A Helical Minibinder Against a Nucleotidyltransferase Domain

The binder covered a helical surface on which aromatic side chains lay among lysine, arginine and polar residues. This surface belonged to a polymerase beta nucleotidyltransferase domain-containing protein from unclassified Candidatus Omnitrophota. All structures and changes in binding came from computation, not measurement.

Target sequence: MLTLNKYQKIEIERVGGEYGLKLLLAYGSIARNMASPESDLDIAVLGEKEVSFDVLLEIYNRLSDIFKDKKEIDVKSLHHSDMLFRYYVMRDGILLYGNITDYNQYKFYAFRAYRDSRDLLRLEEILVDKRIKSLQEAFK

Starting binder sequence: SEESEEVIKEAEEFADEIIDKAENGDDSEIKVLFDFSDELLEFIKEKFDEETVNTVLEIFIDVFEEVL

In silico complex, binder last:
């Protein structure tokens, strides 16, 4: 279970404010209580605006100083991620920075987007199956 | 307030309808209902306090977790 001390809470608030973040979440094995002592800390961020790679690197460096007890830290932008990643982060993630309304609104968006994409994934599966059957018929 | 309680009740009834459609395999109706939920949320966000909005959001999120 991820538990923040007072220093970590204060520094995370500063990072969120300095970089204009809307949300900062921990996800992955730590968020699912499947972490070992060697587990990485996986972080996802959503900015008020698009977060550049240079800003992500700065956030990474700041979080590495905040979480010195973690083996390795990974930071990804929700803005530049696919719908499946967004869904998993919001399903499992622990909110470290951001207000609860912004969190709930983005979680609803992510769940809806995932639900909508299921029809496309199902259609894709059907089209692949039809192509396989067509090839099988051609080689009878 | 009474208005907030009524909106929460309406959201719960809407959620029950979505769950019922999902149990019957009516995926196209579920999509239409979720599209309508966006419009409903926008109206609620304009009219109600943050606590009520969060309660309704949590109801809709729980529906997604049930039907996904």
């Amino acid at each position: 279970m991820l538990t923040l001390n007072k220093y970590q809470k204060i520094e995370i608030e500063r990072v969120g404010g300095e970089y204009g973040l809307k949300l900062l979440l921990a996800y992955g094995s730590i968020a699912r209580n499947m972490a070992s002592p060697e587990s990485d800390l996986d972080i996802a961020v959503l900015g008020e605006k698009e977060v550049s790679f240079d800003v992500l690197l700065e956030i990474y460096n700041r979080l590495s100083d905040i979480f010195k007890d973690k083996k390795e830290i990974d930071v990804k932008s929700l803005h530049h991620s696919d719908m499946l990643f967004r869904y998993y982060v919001m399903r499992d993630g622990i909110l470290l920075y951001g207000n609860i309304t912004d969190y709930n609104q983005y979680k609803f968006y992510a769940f809806r987007a995932y639900r909508d994409s299921r029809d496309l994934l199902r259609l894709e599966e059907i089209l692949v199956d039809k192509r396989i059957k067509s090839l099988q018929e051609a080689f009878k | 307030s009474e208005e907030s309680e009524e909106v929460i009740k309406e959201a719960e009834e809407f959620a029950d309808e979505i769950i019922d459609k999902a149990e019957n395999g009516d995926d196209s109706e579920i999509k239409v209902l979720f599209d309508f939920s966006d419009e409903l949320l926008e109206f609620i966000k304009e009219k109600f306090d943050e606590e009520t909005v969060n309660t309704v959001l949590e109801i809709f999120i729980d529906v997604f977790e049930e039907v996904l």

Each trial mutated the incumbent, the best design up to that point. The 68-residue starting binder faced the target with its second and third helices.

Trial 1 combined E29->M, L57->V and F64->L. In the binder, E29 had no steady contact, L57 lay against target N104, Q105 and F108, and F64 against target F108, F111, R112 and R115. For this binder, the set was predicted to hinder binding. No reliable pose emerged, so the new contacts were unknown. Valine may have been too short at 57.

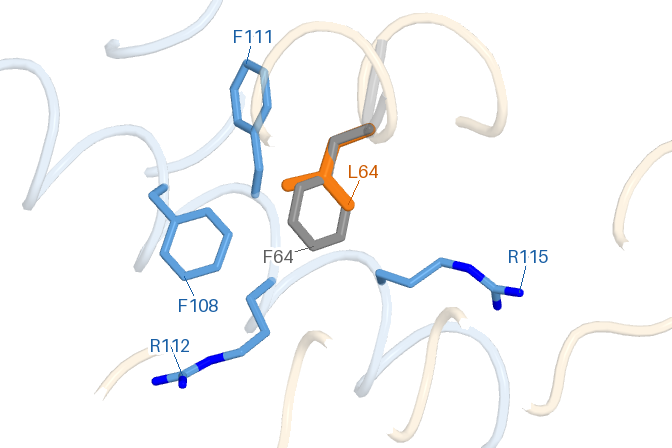
F64->L, overlaid on the earlier pose beside target F108, F111, R112 and R115, with the old side chain gray, the new one orange and target residues blue. The close-ups each come from a single predicted structure, whose polar contacts are dashed; the description keeps to bonds found in a majority of the models.

Trial 2 made L41->Y, E58->Q and I61->T. Binder L41 touched target F108, E58 grazed N104, and I61 rested on N104, K107, F108 and F111. Carrying these mutations, the binder was expected to attach less firmly. Its placement was uncertain, but hydroxyl groups may have suited the aromatic patch poorly.

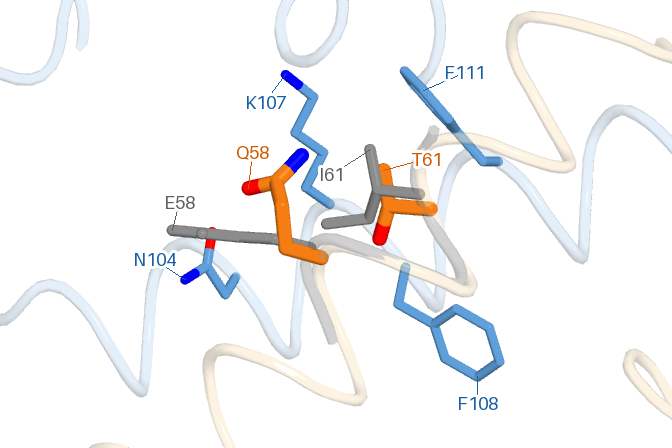
I61->T and E58->Q, overlaid on the earlier pose near target N104, K107, F108 and F111.

Trial 3 paired D27->T and E65->L with I61->V at the aromatic patch. Binder D27 formed salt bridges with target R115 and R122, while E65 bridged to K107 and touched F111. The variant probably bound worse, by prediction, and had no dependable pose. Removing acids that faced basic residues was a plausible cost.

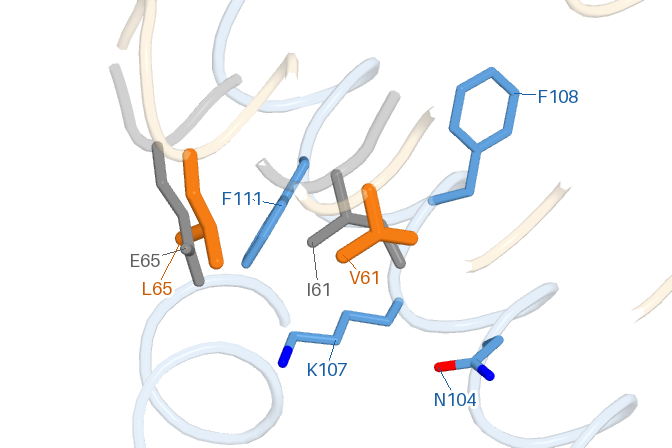
I61->V and E65->L near target N104, K107, F108 and F111.

Trial 4 introduced K31->V, N54->L and E58->I. Binder K31 skimmed target D116 and D119, and E58 skimmed N104. N54 lay on target I100 and T101 and hydrogen-bonded to T101 and N104. The combination was predicted to hinder binding. The pose was unresolved, though leucine could not have kept asparagine's side-chain hydrogen bonds.

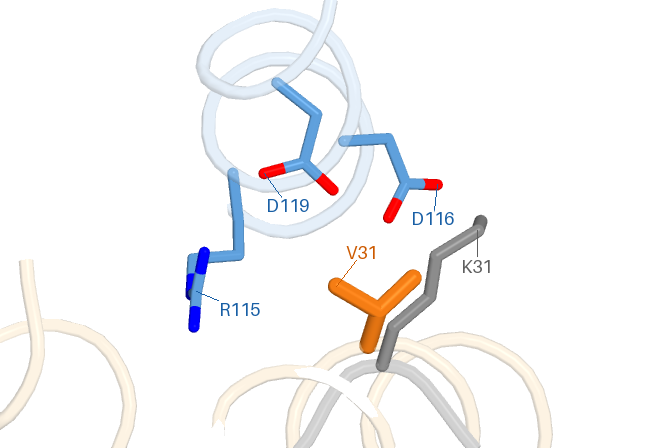
K31->V, overlaid on the earlier pose near target R115, D116 and D119.

Trial 5 made D27->F, L41->M and I61->L, changing the binder's partner for target R115 and R122 and two of its neighbors of F108. With these, the binder was expected to attach less firmly. No trustworthy pose was found. The missing charge at 27 or the altered hydrophobic shapes could have been responsible.

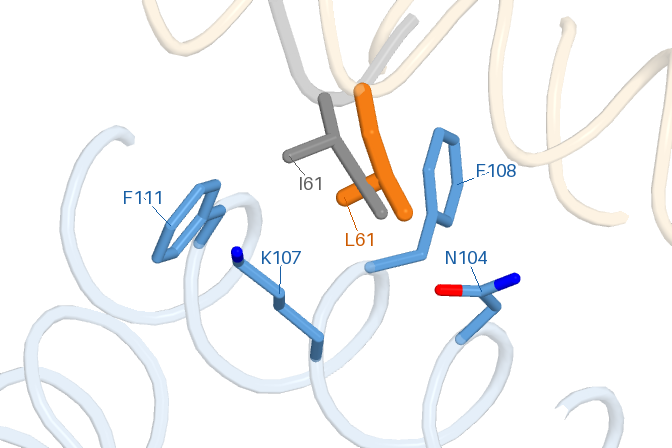
I61->L near target N104, K107, F108 and F111.

Trial 6 joined K31->D, close to target D116 and D119, with L41->M and I61->V, both at positions touching F108. This variant was predicted to bind worse. Its contacts could not be established, but an aspartate near the target's aspartates may have been repelled.

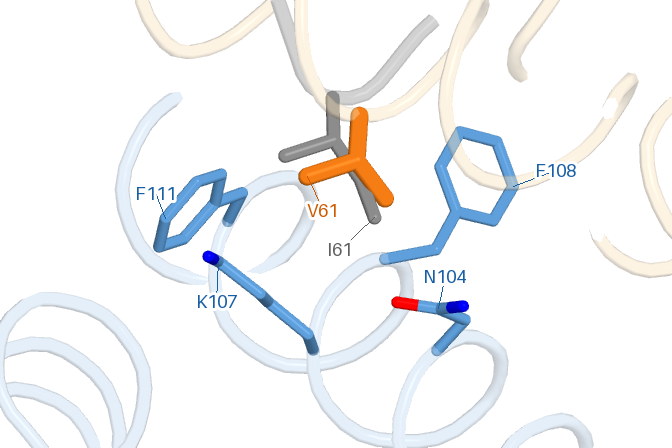
I61->V near target N104, K107, F108 and F111.

Trial 7 made N54->Q, F60->E and E65->Q. Binder N54 hydrogen-bonded to target T101 and N104, F60 lay against F108, and E65 paired with K107. For this binder, the changes hindered predicted binding, and no clear pose remained. Putting a charge against an aromatic ring while neutralizing a salt bridge was likely unfavorable.

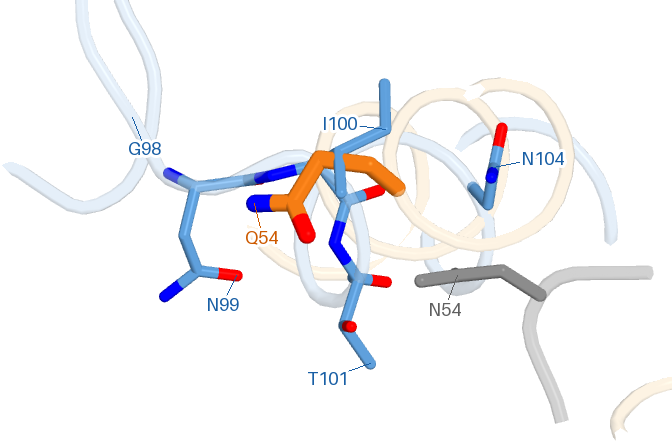
N54->Q, overlaid on the earlier pose near target I100, T101 and N104.

Trial 8 introduced E50->Y, F60->Y and L68->W. Binder E50 hydrogen-bonded to target T101, F60 touched F108, and the terminal L68 rested on Y87, Y114 and R115. Carrying these, the binder was modelled as attaching less firmly. Its position was indeterminate, and the larger side chains may have crowded the interface.

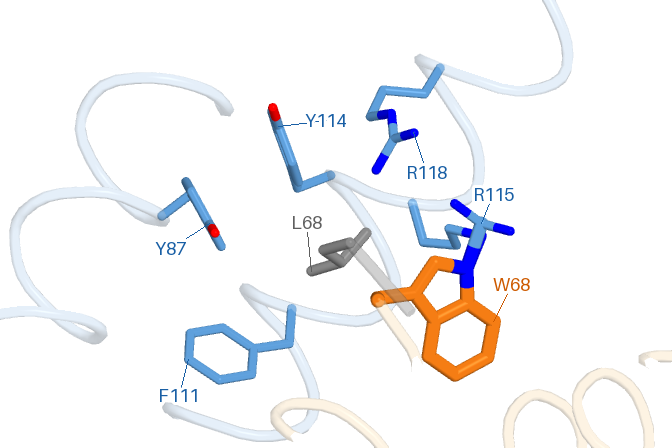
L68->W near target Y87, F111, Y114, R115 and R118.

Trial 9 combined D38->A, I61->T and F64->Y. Binder D38 formed a salt bridge with target R112, and I61 and F64 both covered F108 and F111. The variant was expected to bind worse and could not be placed reliably. Alanine removed the charge, while the other mutations brought hydroxyls to a nonpolar surface. Either could have mattered.

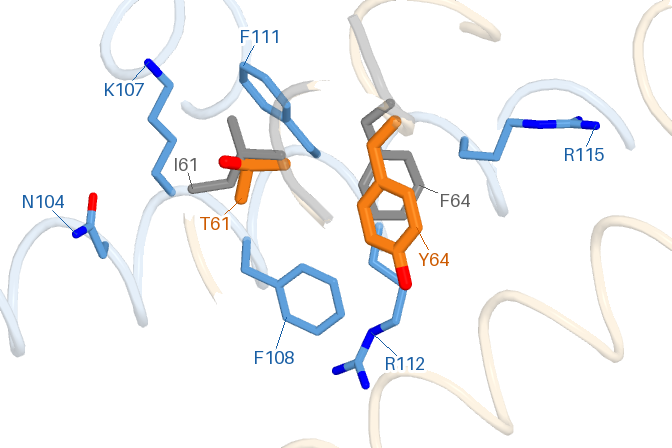
I61->T and F64->Y, overlaid on the earlier pose near target K107, F108, F111 and R112.

Trial 10 made E50->Y, L57->N and I61->V. Binder E50 met target T101, while L57 and I61 both touched N104 and F108. Together the mutations were predicted to hinder binding. With no settled pose, a loss of hydrophobic contact at 57 was only one possible cause.

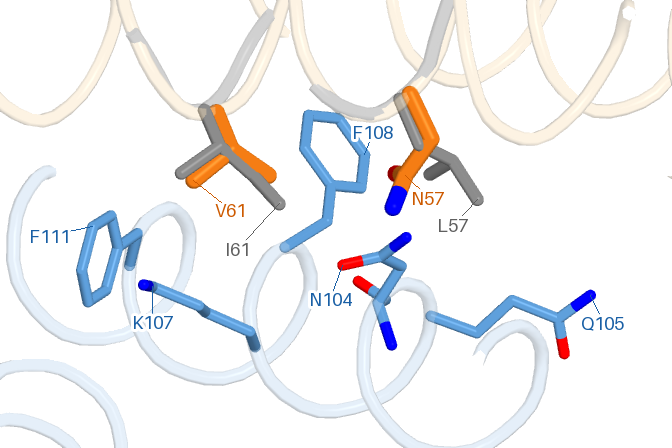
I61->V and L57->N, overlaid on the earlier pose near target N104, Q105, K107, F108 and F111.

Trial 11 combined A22->F, D38->E and F64->L. Binder A22, in the first helix, had no steady contact, D38 paired with target R112, and F64 touched F108, F111, R112 and R115. Carrying these, the binder was predicted to attach far more firmly, and it became the incumbent.

Binder F22 only brushed target R115, and L64 kept the old partners. E38 retained its salt bridge and also reached F108, plausibly through its extra methylene group. Elsewhere, binder V67 gained packing and a backbone hydrogen bond with R115, and D35 no longer sat close to the like-charged target D116. No single mutation could be credited, and F64->L had also appeared in the weaker trial 1 variant.

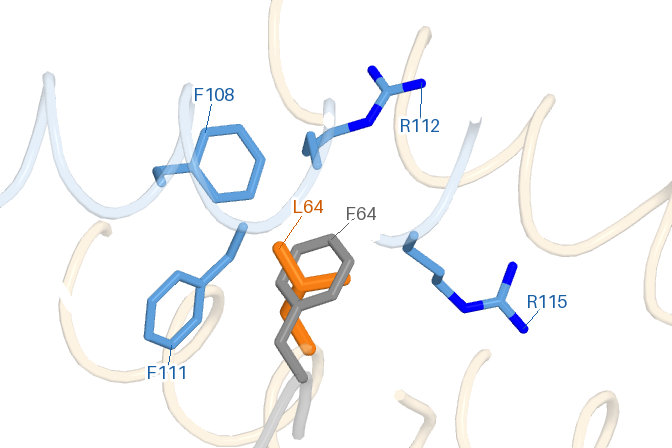
F64->L near target F108, F111, R112 and R115.

Trial 12 made F34->E, E50->Y and V67->W. In the incumbent, F34 lay on target F108 and R112, with a backbone hydrogen bond to R112, and E50 touched T101. V67 rested on R115 and made backbone hydrogen bonds to R115 and R118. The variant was predicted to bind far worse, with no credible pose. Losing the ring at 34 or adding bulk at both ends of the third helix may have spoiled the fit.

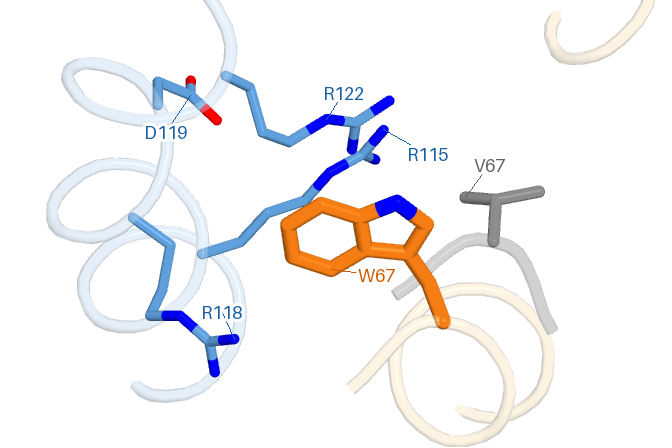
V67->W near target R115, R118, D119 and R122.

Trial 13 made F34->Q, E50->H and V67->W, at the same positions facing target F108 and R112, T101, and R115. This set was expected to hinder binding greatly, and again left the pose undefined. Since glutamine is neutral, the charge at 34 seemed unlikely to explain both results.

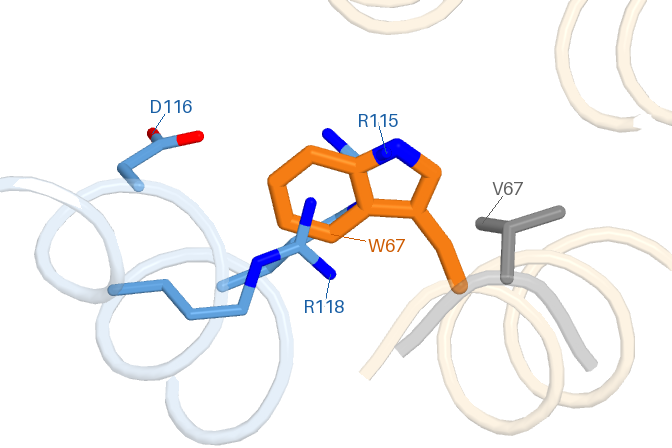
V67->W, overlaid on the earlier pose near target R115, D116 and R118.

Trial 14 introduced F22->W, L57->Q and L68->T. Binder F22 brushed target R115, L57 met N104, Q105 and F108, and L68 met Y87, Y114 and R115. With these, the binder was predicted to attach much less firmly. No convincing pose survived, perhaps because polar residues had replaced two leucines that covered aromatic rings.

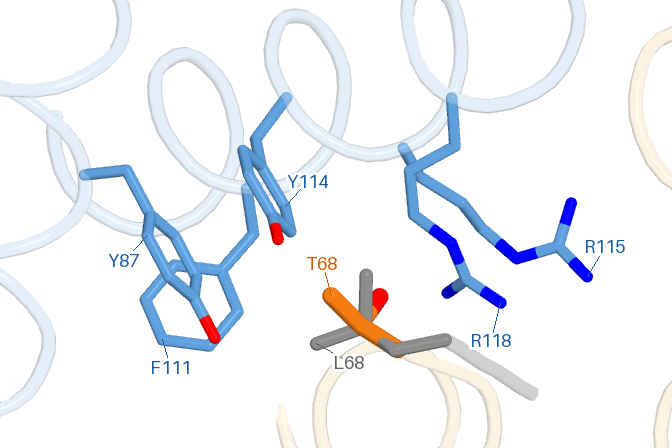
L68->T near target Y87, F111, Y114, R115 and R118.

Trial 15 made I30->V, E50->D and I61->V. Binder I30 lay on target R115, E50 on T101, and I61 on N104, K107, F108 and F111. The variant was predicted to bind better and became the incumbent.

Binder V30 now only grazed R115, and V61 kept contact with K107 and F108. D50 stayed against T101 and gained a hydrogen bond to it, perhaps because the shorter acid was better positioned. I61->V had also appeared in three weaker variants, so its effect could not be separated from its companions.

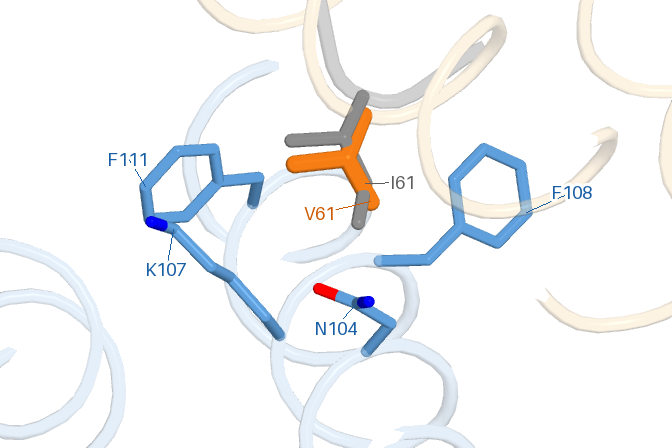
I61->V near target N104, K107, F108 and F111.

Trial 16 combined D27->E, L41->I and E66->K. Binder D27 bridged to target R115 and R118 but lay near the like-charged D119. L41 touched F108, and E66 had no steady partner. For this binder, the set was predicted to help binding, and it was kept.

Binder E27 retained the R115 bridge, lost the one to R118 and remained near D119. I41 still touched F108, and K66 found no partner. Binder L68 gained contact with target Y114, while F34 lost contact with F108. These shifts did not clearly explain the gain.

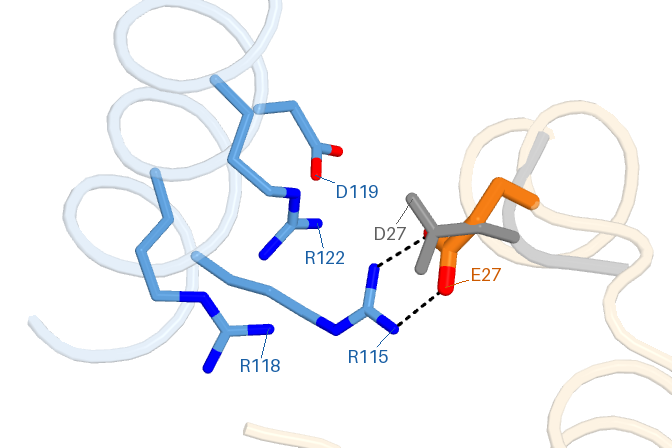
D27->E near target R115, R118, D119 and R122.

The best design was that of trial 16, which also carried the mutations of trials 11 and 15. It had a confidently modelled interface and was predicted to bind far better than the start.

Final binder sequence: SEESEEVIKEAEEFADEIIDKFENGDESEVKVLFDFSEELIEFIKEKFDDETVNTVLEIFVDVLEKVL

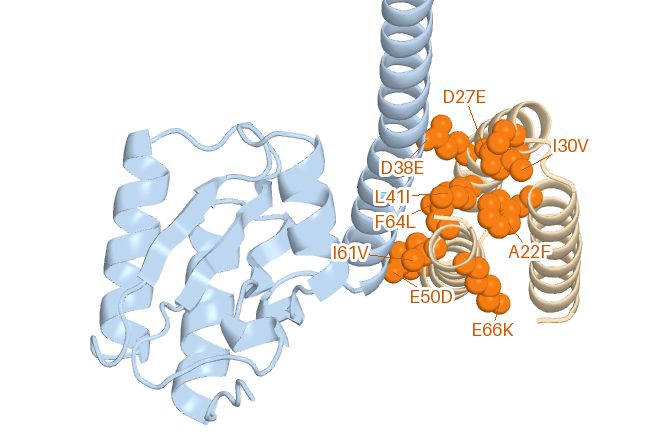
The final complex, with the target pale blue, the binder pale orange and side chains that differ from the start as orange spheres.

For this target, the predictions favored a hydrophobic center with polar partners around it. Target F108 and F111 were covered by binder I41, F60, V61 and L64, with F34 and L57 alongside. Aliphatic V67 and L68 met the region of target Y87, Y114 and R115, while their backbone accepted hydrogen bonds from R115 and R118.

Around that center, the favored design placed acids at binder 27 for target R115, at 35 and 38 for R112, and at 65 for K107. Binder K31 paired with target D119. Short polar side chains, D50 and N54, hydrogen-bonded to target T101 and N104, supported by E58 at N104 and K45 at Q105.

The predictions disfavored combinations that put polar residues at binder 34, 57, 60, 61 or 68, removed the acids at 27, 38 or 65, or added bulky rings at 50, 67 or 68. Because every trial changed several residues, these preferences were inferred from combinations. At the main contacts, the favored mutations adjusted length or shape while preserving chemical character.